Tuning an antibody against an Mrr domain protein

The target is a restriction endonuclease type IV Mrr domain-containing protein from Thermoprotei: MPKRRGSRLEDLVASRYRKAGYDVRKHLITDMGEIDVFSRRNRKRFAIEVKSGKQTLTSTDVWKHIRKSRSLRAKPKFIVGPNVKFTSKARSIAKELGVSIMRLKFSRRKGRK

The starting antibody Fv, with its heavy chain (HC) and light chain (LC) each numbered sequentially: VH: EVQLVESGGGLVQPGGSLRLSCAASGFTFSSYAMTWVRQAPGKGLEWVSVISWDGDTDYADSVKGRFTISRHNSKNTLFLQMNSLRAEDTAVYYCARVGDLQQFDVWGQGTTVTVSS VL: DIQMTQSPSSLSASVGDRVTITCRASQSIRLWLNWYQQKPGKAPKLLIFAARHLHTGAPSRFSGSGSGTDFTLTISSLQPEDFATYYCQQNYLYSPYTFGQGTKLEIK

Here is the predicted structure of the unmutated complex.
């Protein structure tokens, strides 16, 4: 099968984790939905939701990713572009439940790294 | 209906071995982590072991090196191989399904293991 | 190792009473605490997960609260079928999972 299509941000995230020594799967299918980037090294597992563009994530979005991540015994993470926002309730739930949120900047000349 | 049914318990002498089985039905077994929890007579619950959907395992310190958790996904069956049994391993052994938030959301009825001379 | 300590170890209460049971973790577990009910001779049943979310099929008189290290299970109006032993359990680090020692609730 040809490889799955991914966003530019997904490819960057996958590349950074591979360079850090993680085994990486993009678009891992689970009963709870698709994980954008799944990475593991030894017993460390991350389920990473990658979001770009202009959008606002809600507490429902955070809970859905938590369920997907924990079903795989993986730590939930969001990696988001500069125009992605979270509602105040979404940020509160993420903090309370230990969900990592990382914001990446893009360079138009070198945005892949 | 989601069901878990344990079997294989019995009376065994110290140093002996037993293999417990847990038959699962009513859900996609291969998608869930599964766990064993035990309860000694008159005592509380003690987690024993877990196996993930992809086969990674972990054990309580009290059973490491003596117990082995395994699964046969095509037969919807979870196992616990117990070796070098001790009197303190005497308990009811429950299998349980690990839910999507790592809660133990379905339990079997338990099977009794008695380790005695 | 995260230790879970329940209080009280046992209590007696009358039908209709409001009952609280507490659980303390030896370090912060955020909201990653579950409550189970076990009746004599039966397997445990999940009541509450993630500190405060009622499991499907559990009676609405049960509620959970707390975060970090201190957690409470509340039964708003005790019913005869609620006599049981209640266990808290942390699942913060996935495994090892640890349970509290249990709280036995007896109905007068």
């Amino acid at each position: 099968m040809p490889k799955r299509r991914g966003s530019r941000l997904e490819d960057l995230v996958a590349s950074r984790y591979r360079k850090a020594g993680y085994d990486v799967r993009k678009h891992l299918i689970t009963d709870m939905g698709e994980i954008d980037v799944f990475s593991r090294r030894n017993r460390k597992r991350f389920a990473i939701e990658v979001k770009s563009g202009k959008q606002t994530l809600t507490s429902t979005d955070v809970w859905k990713h938590i369920r997907k991540s924990r079903s795989l015994r993986a730590k939930p993470k969001f990696i988001v572009g500069p125009n992605v926002k979270f509602t105040s309730k979404a940020r509160s739930i993420a903090k309370e439940l230990g969900v990592s949120i990382m914001r990446l900047k893009f360079s138009r000349r070198k945005g892949r790294k | 209906e989601v069901q878990l049914v344990e079997s294989g318990g019995g009376l065994v002498q110290p140093g002996g071995s037993l293999r417990l089985s847990c038959a699962a039905s009513g859900f996609t077994f291969s998608s869930y982590a599964m766990t064993w929890v035990r309860q000694a007579p008159g005592k509380g619950l003690e987690w024993v072991s877990v196996i993930s959907w992809d086969g990674d395992t972990d054990y309580a310190d009290s059973v490491k090196g003596r117990f082995t958790i395994s699964r046969h996904n095509s037969k919807n069956t979870l196992f616990l191989q117990m070796n070098s049994l001790r009197a303190e391993d005497t308990a009811v052994y429950y299998c349980a399904r690990v839910g999507d938030l790592q809660q133990f959301d379905v339990w079997g009825q338990g099977t009794t293991v008695t380790v005695s001379s | 190792d995260i230790q879970m300590t329940q209080s009280p170890s046992s209590l007696s209460a009358s039908v209709g009473d409001r009952v609280t049971i507490t659980c303390r973790a030896s370090q912060s577990i955020r909201l990653w605490l579950n409550w189970y009910q076990q009746k004599p001779g039966k397997a445990p049943k999940l009541l509450i997960f993630a500190a405060r979310h009622l499991h499907t099929g559990a009676p609405s008189r049960f509620s959970g609260s707390g975060s970090g290290t201190d957690f409470t299970l509340t039964i708003s109006s005790l019913q005869p079928e609620d006599f049981a032993t209640y266990y808290c359990q942390q699942n913060y680090l996935y495994s090892p999972y640890t349970f509290g020692q249990g709280t036995k609730l007896e109905i007068k």

Every structure and outcome here is a computed prediction, and none comes from a binding experiment.

Problem: What does LC L93D do in CDR-L3?

Solution: The mutant ranks better than the starting design and becomes the current lead. Leucine has no steady contact with the target, whereas aspartate forms a salt bridge with target K75. Giving that lysine an oppositely charged partner probably explains the gain.

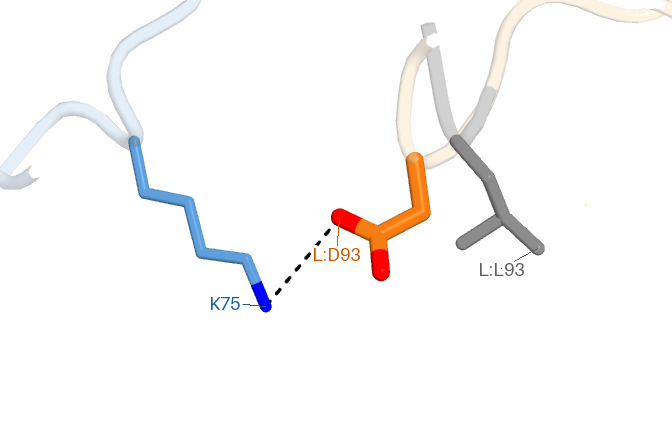
LC L93D near target K75, with the old side chain gray, the new one orange and target residues blue. Only one of the repeated predictions is pictured each time, with dashes for its possible hydrogen bonds; the discussion ignores those that don't recur across predictions.

Problem: How do HC V50P and HC D58W in CDR-H2 fare with LC Y97W in CDR-L3?

Solution: They rank far worse than the current lead, with no reliable model of the complex. In the lead, HC V50 rests against target R73, LC Y97 hydrogen-bonds to it, and HC D58 grazes target R43. Proline and two bulky rings may disturb this region, but their effects cannot be separated.

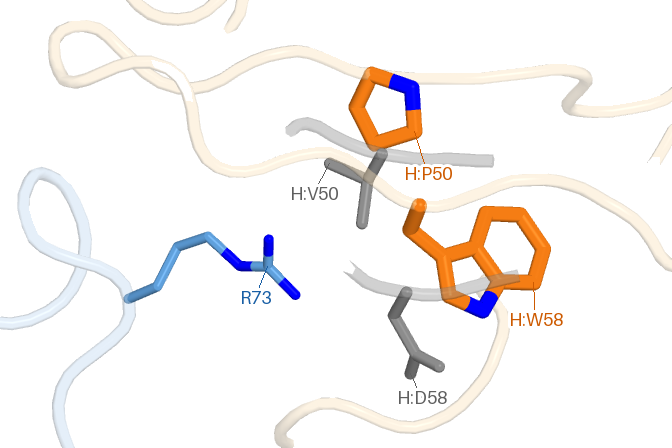
HC D58W and V50P with target R73.

Problem: What happens with HC L101Y in CDR-H3?

Solution: Binding is predicted to weaken sharply, and the antibody's placement becomes uncertain. Leucine nestles against target W63, I66, R67 and R70 in a helix, while its backbone hydrogen-bonds to that R70. Tyrosine may be too large for the site.

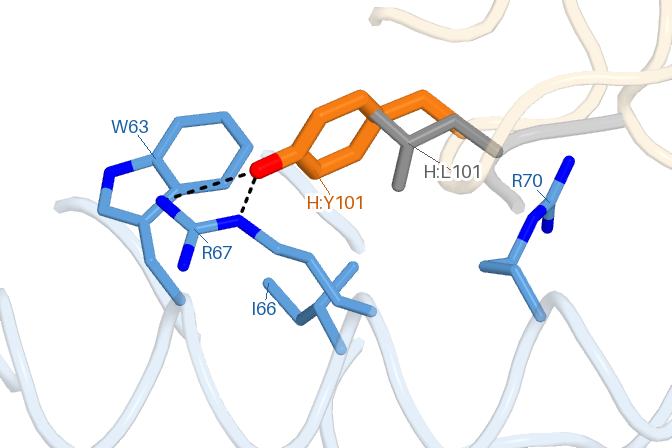
HC L101Y beside target W63, I66, R67 and R70.

Problem: What is the effect of LC N91T in CDR-L3?

Solution: It ranks lower. Threonine keeps the backbone hydrogen bond to target R70 and adds one from its side chain. However, CDR-H2 loses contacts with target R45 and L72, which may outweigh that bond and the new packing on target D31 and M32.

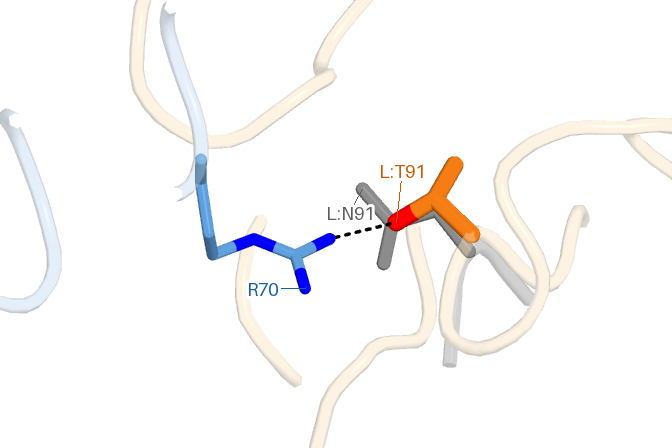
LC N91T next to target R70.

Problem: How does HC D56E, a longer acid in CDR-H2, compare?

Solution: This mutant is predicted to bind more tightly and takes over as the current lead. Both acids form salt bridges with target R40 and R45 and lie against the latter, so the contacts offer no clear explanation. Glutamate's extra reach may allow a more comfortable geometry.

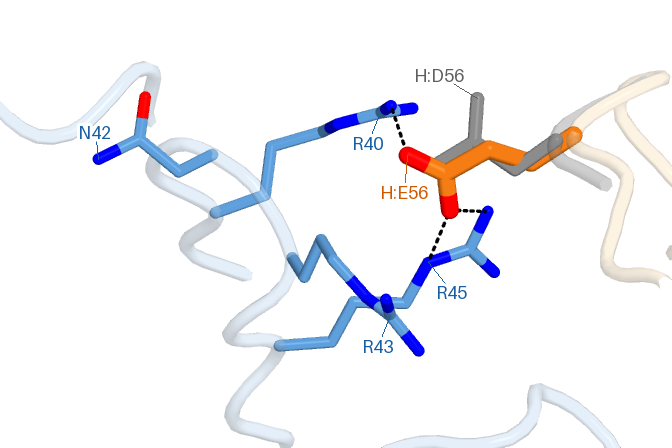
HC D56E among target R40, N42, R43 and R45.

Problem: What about the same swap nearby, HC D58E?

Solution: Here the mutant ranks worse. Either acid pairs with target R43, but with glutamate, LC D93 loses its salt bridge to target K75 and LC Y92 its backbone hydrogen bond to target R70. The longer side chain may shift the antibody slightly.

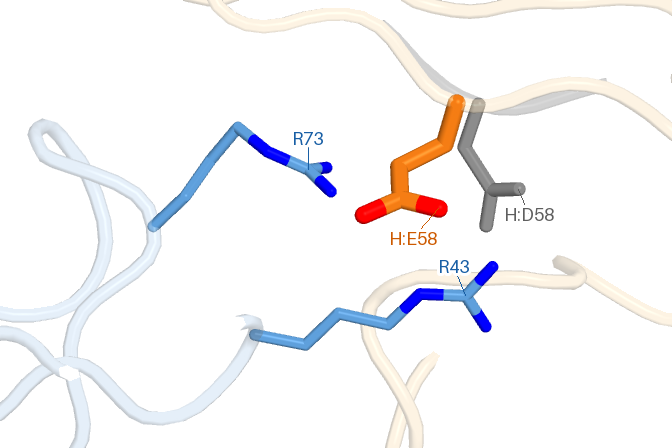
HC D58E with target R43 and R73.

Problem: What does HC L101S do?

Solution: It ranks far lower and yields no trustworthy pose. Small, polar serine presumably cannot replace leucine's hydrophobic packing against target W63, I66 and R67.

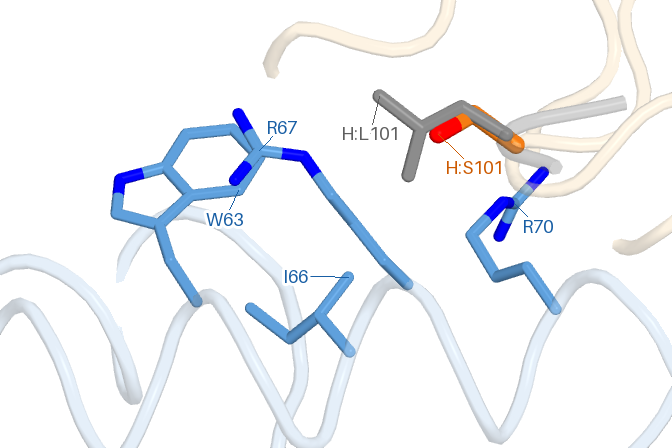
HC L101S facing target W63, I66, R67 and R70.

Problem: How do HC S31R in CDR-H1, HC W53Y in CDR-H2 and LC N91D in CDR-L3 perform together?

Solution: The trio is predicted to strengthen binding, and all three enter the current lead. HC R31 turns a hydrogen bond with target D31 into a salt bridge. LC D91 keeps its backbone bond to target R70 and adds a salt bridge to it. HC Y53 still packs against target L72, trading tryptophan's contacts with target L28 and the L72 backbone for a hydrogen bond to target R45. The new charge pairs plausibly help, even though HC D100 loses its pairing with target R67, but no single substitution can take the credit.

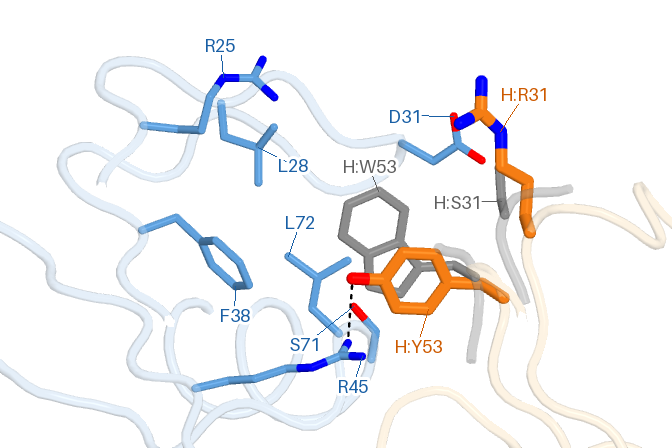
HC W53Y and S31R with target R25, L28, D31, F38, R45, S71 and L72.

Problem: What comes of HC L101E?

Solution: The mutant is predicted to bind much more weakly, and its pose is unresolved. Target R67 and R70 might seem to invite an acid, but leucine also touches target W63 and I66, where burying a charge is likely costly.

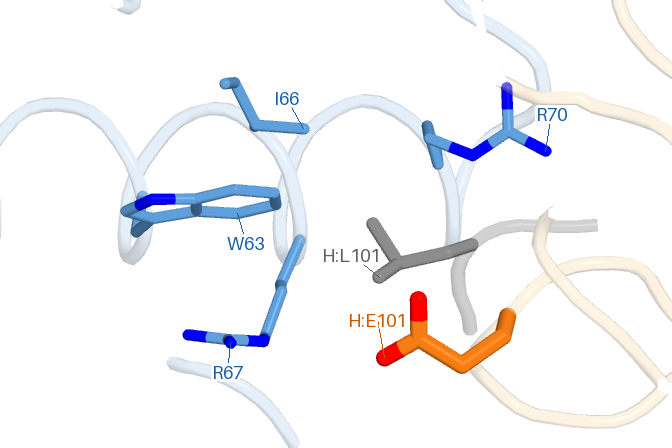
HC L101E near target W63, I66, R67 and R70.

Problem: How does HC L101F fare with LC D91L?

Solution: The pair ranks far worse, without a dependable bound structure. LC L91 cannot form aspartate's salt bridge with target R70, and phenylalanine may crowd the site that HC L101 fills. Either or both could be responsible.

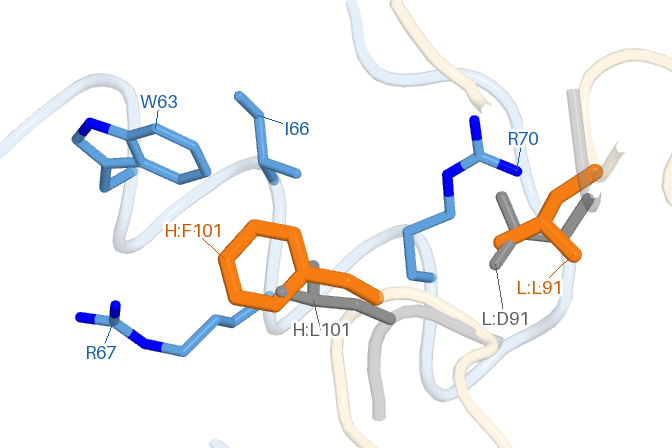
HC L101F and LC D91L with target W63, I66, R67 and R70.

Problem: What follows from HC D54Q in CDR-H2 with LC D93S and LC Y97E in CDR-L3?

Solution: Predicted binding weakens greatly. HC Q54 gives up the salt bridges to target R40 and R45 and only brushes target I29, while LC S93 loses target K75. LC E97 converts a hydrogen bond with target R73 into a salt bridge, but that apparently cannot compensate. HC K64 also ends up near the like-charged target R43.

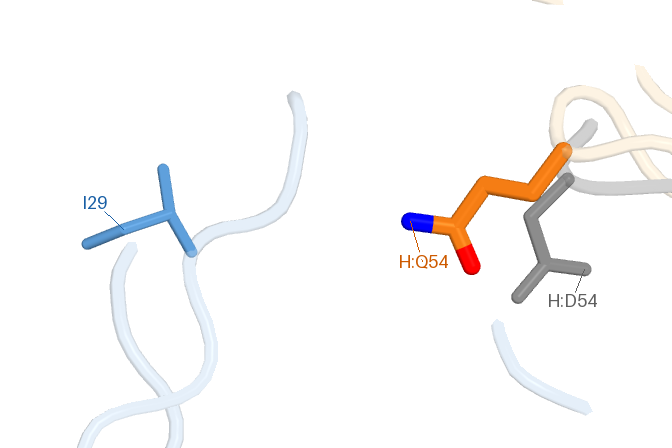
HC D54Q near target I29, with the old binder laid onto the new pose.

Problem: What does HC Q102Y do in CDR-H3?

Solution: It ranks much lower, and the model cannot settle on a binding mode. Glutamine lies against target R70 and hydrogen-bonds to its backbone and to target R73. A rigid ring probably cannot reproduce that arrangement.

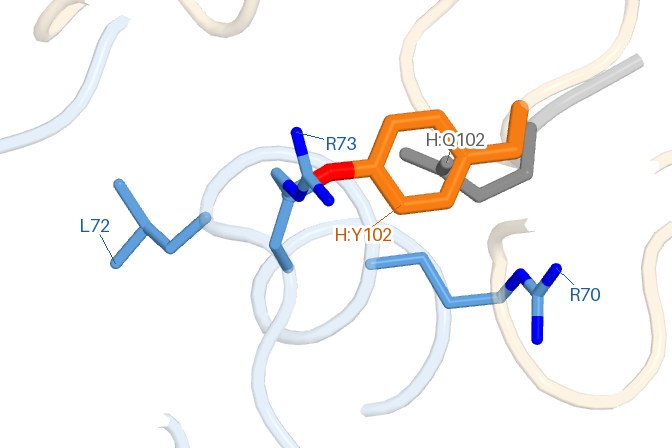
HC Q102Y beside target R70, L72 and R73.

Problem: What is the result of HC Y53A with HC L101G?

Solution: This mutant ranks far worse, with no convincing pose. The substitutions remove the ring that contacts target R45 and L72 and the leucine lodged against the target helix, likely stripping too much from the interface.

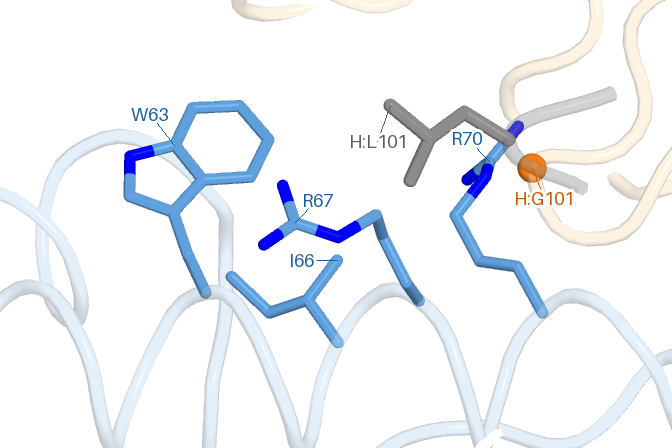
HC L101G with target W63, I66, R67 and R70.

Problem: How do LC Y94K and LC Y97F in CDR-L3 compare?

Solution: The mutant ranks higher and becomes the current lead. LC K94 gives up tyrosine's contacts with target R70 and A74, instead packing along target R43 and R73 and hydrogen-bonding to both, though it sits near the like-charged target R45. LC F97 loses its hydrogen bond to target R73, which now bonds to HC S52 and rests on HC Y53. The gain may come from this rearrangement, but neither substitution is tested alone.

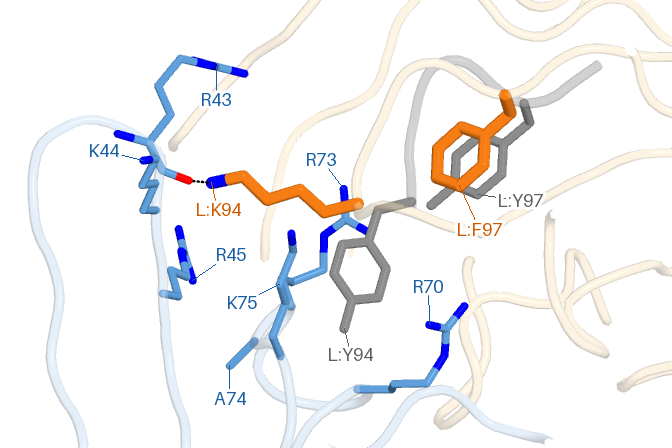
LC Y94K and Y97F with target R43, K44, R45, R70, R73, A74 and K75.

Problem: What happens when HC Y53W, HC L101I and HC Q102R are combined?

Solution: Much weaker binding is predicted, and no reliable complex emerges. Tryptophan served at HC 53 in earlier leads, so suspicion falls more on the others. Isoleucine changes the shape presented to target W63 and I66, while arginine brings positive charge to target R70 and R73.

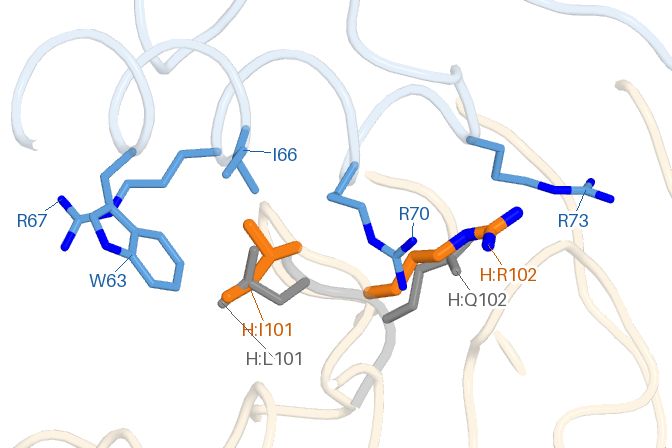
HC L101I and Q102R near target W63, I66, R67, R70 and R73.

Problem: What does HC Y53G do on its own?

Solution: It ranks worse. Tyrosine packs against target L72 and R73 and hydrogen-bonds to target R45 and the L72 backbone, whereas glycine makes no lasting contact. HC S52 and Q102 also lose their bonds to target R73, suggesting that the ring helps position that arginine.

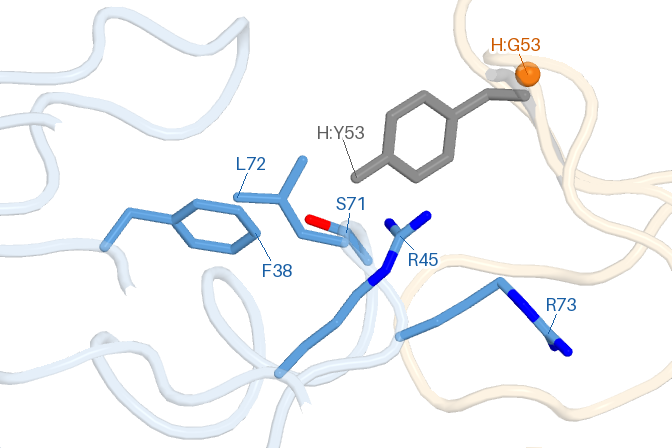
HC Y53G with target F38, R45, S71, L72 and R73.

Problem: And HC Y53T?

Solution: This one ranks far lower. Threonine only skims target L72, HC Q102 loses its bond to target R73, and that arginine now lies near the like-charged LC K94. The missing ring likely matters, though the contacts do not fully explain why threonine fares worse than glycine.

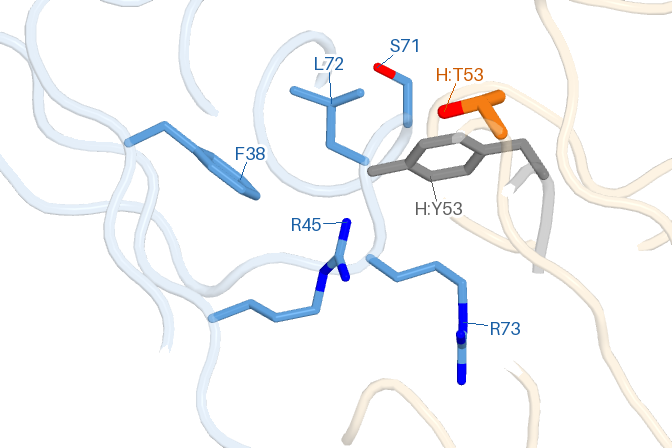
HC Y53T with target F38, R45, S71, L72 and R73.

Problem: How do HC D100Q and HC Q102E in CDR-H3 fare with LC A50V in CDR-L2?

Solution: Predicted binding is about the same, so the current lead stays. HC E102 forms salt bridges with target R70 and R73. HC Q100 keeps its contacts with target M32 and S71 but loses target R67, and LC V50, like alanine, hardly reaches the target. Some packing is lost elsewhere, so gains and losses may cancel.

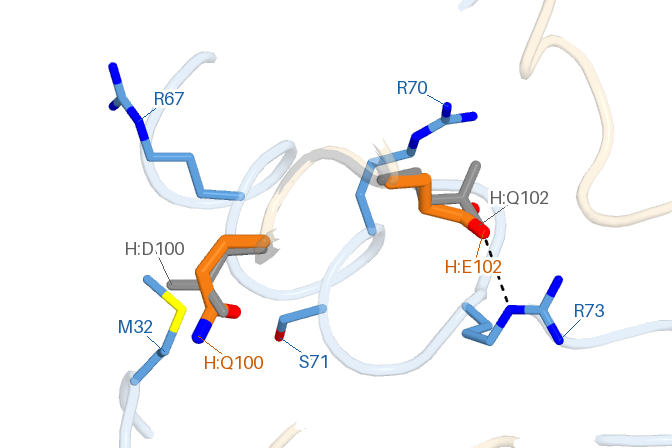
HC D100Q and Q102E with target M32, R67, R70, S71 and R73.

The best design overall carries HC S31R, W53Y and D56E with LC N91D, L93D, Y94K and Y97F, and ranks far better than the start: VH: EVQLVESGGGLVQPGGSLRLSCAASGFTFSRYAMTWVRQAPGKGLEWVSVISYDGETDYADSVKGRFTISRHNSKNTLFLQMNSLRAEDTAVYYCARVGDLQQFDVWGQGTTVTVSS VL: DIQMTQSPSSLSASVGDRVTITCRASQSIRLWLNWYQQKPGKAPKLLIFAARHLHTGAPSRFSGSGSGTDFTLTISSLQPEDFATYYCQQDYDKSPFTFGQGTKLEIK

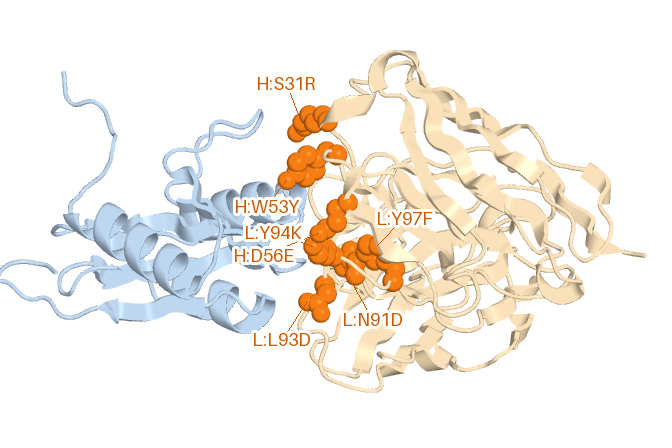
The final complex, with the target pale blue, the binder pale orange and side chains that differ from the start as orange spheres.

Against this largely basic surface, the predictions favor well-placed acids: HC D54, E56 and D58 facing target R40, R45 and R43, LC D91 facing target R70, and LC D93 facing target K75. Length matters, with glutamate preferred at HC 56 and aspartate at HC 58. HC R31, paired with target D31, and LC K94 with F97 belong to favored combinations.

The predictions also favor leucine at HC 101 against target W63, I66 and R67, an aromatic ring at HC 53 over target L72, and a flexible polar side chain at HC 102 between target R70 and R73. LC R30, L31 and W32 cover the region around target L97, although no mutant tests them.

By the same predictions, avoid replacing HC L101, shrinking HC 53, putting a ring at HC 102, or removing the acids that meet the target's arginines and lysine. Judge each new bond alongside what the rest of the interface loses.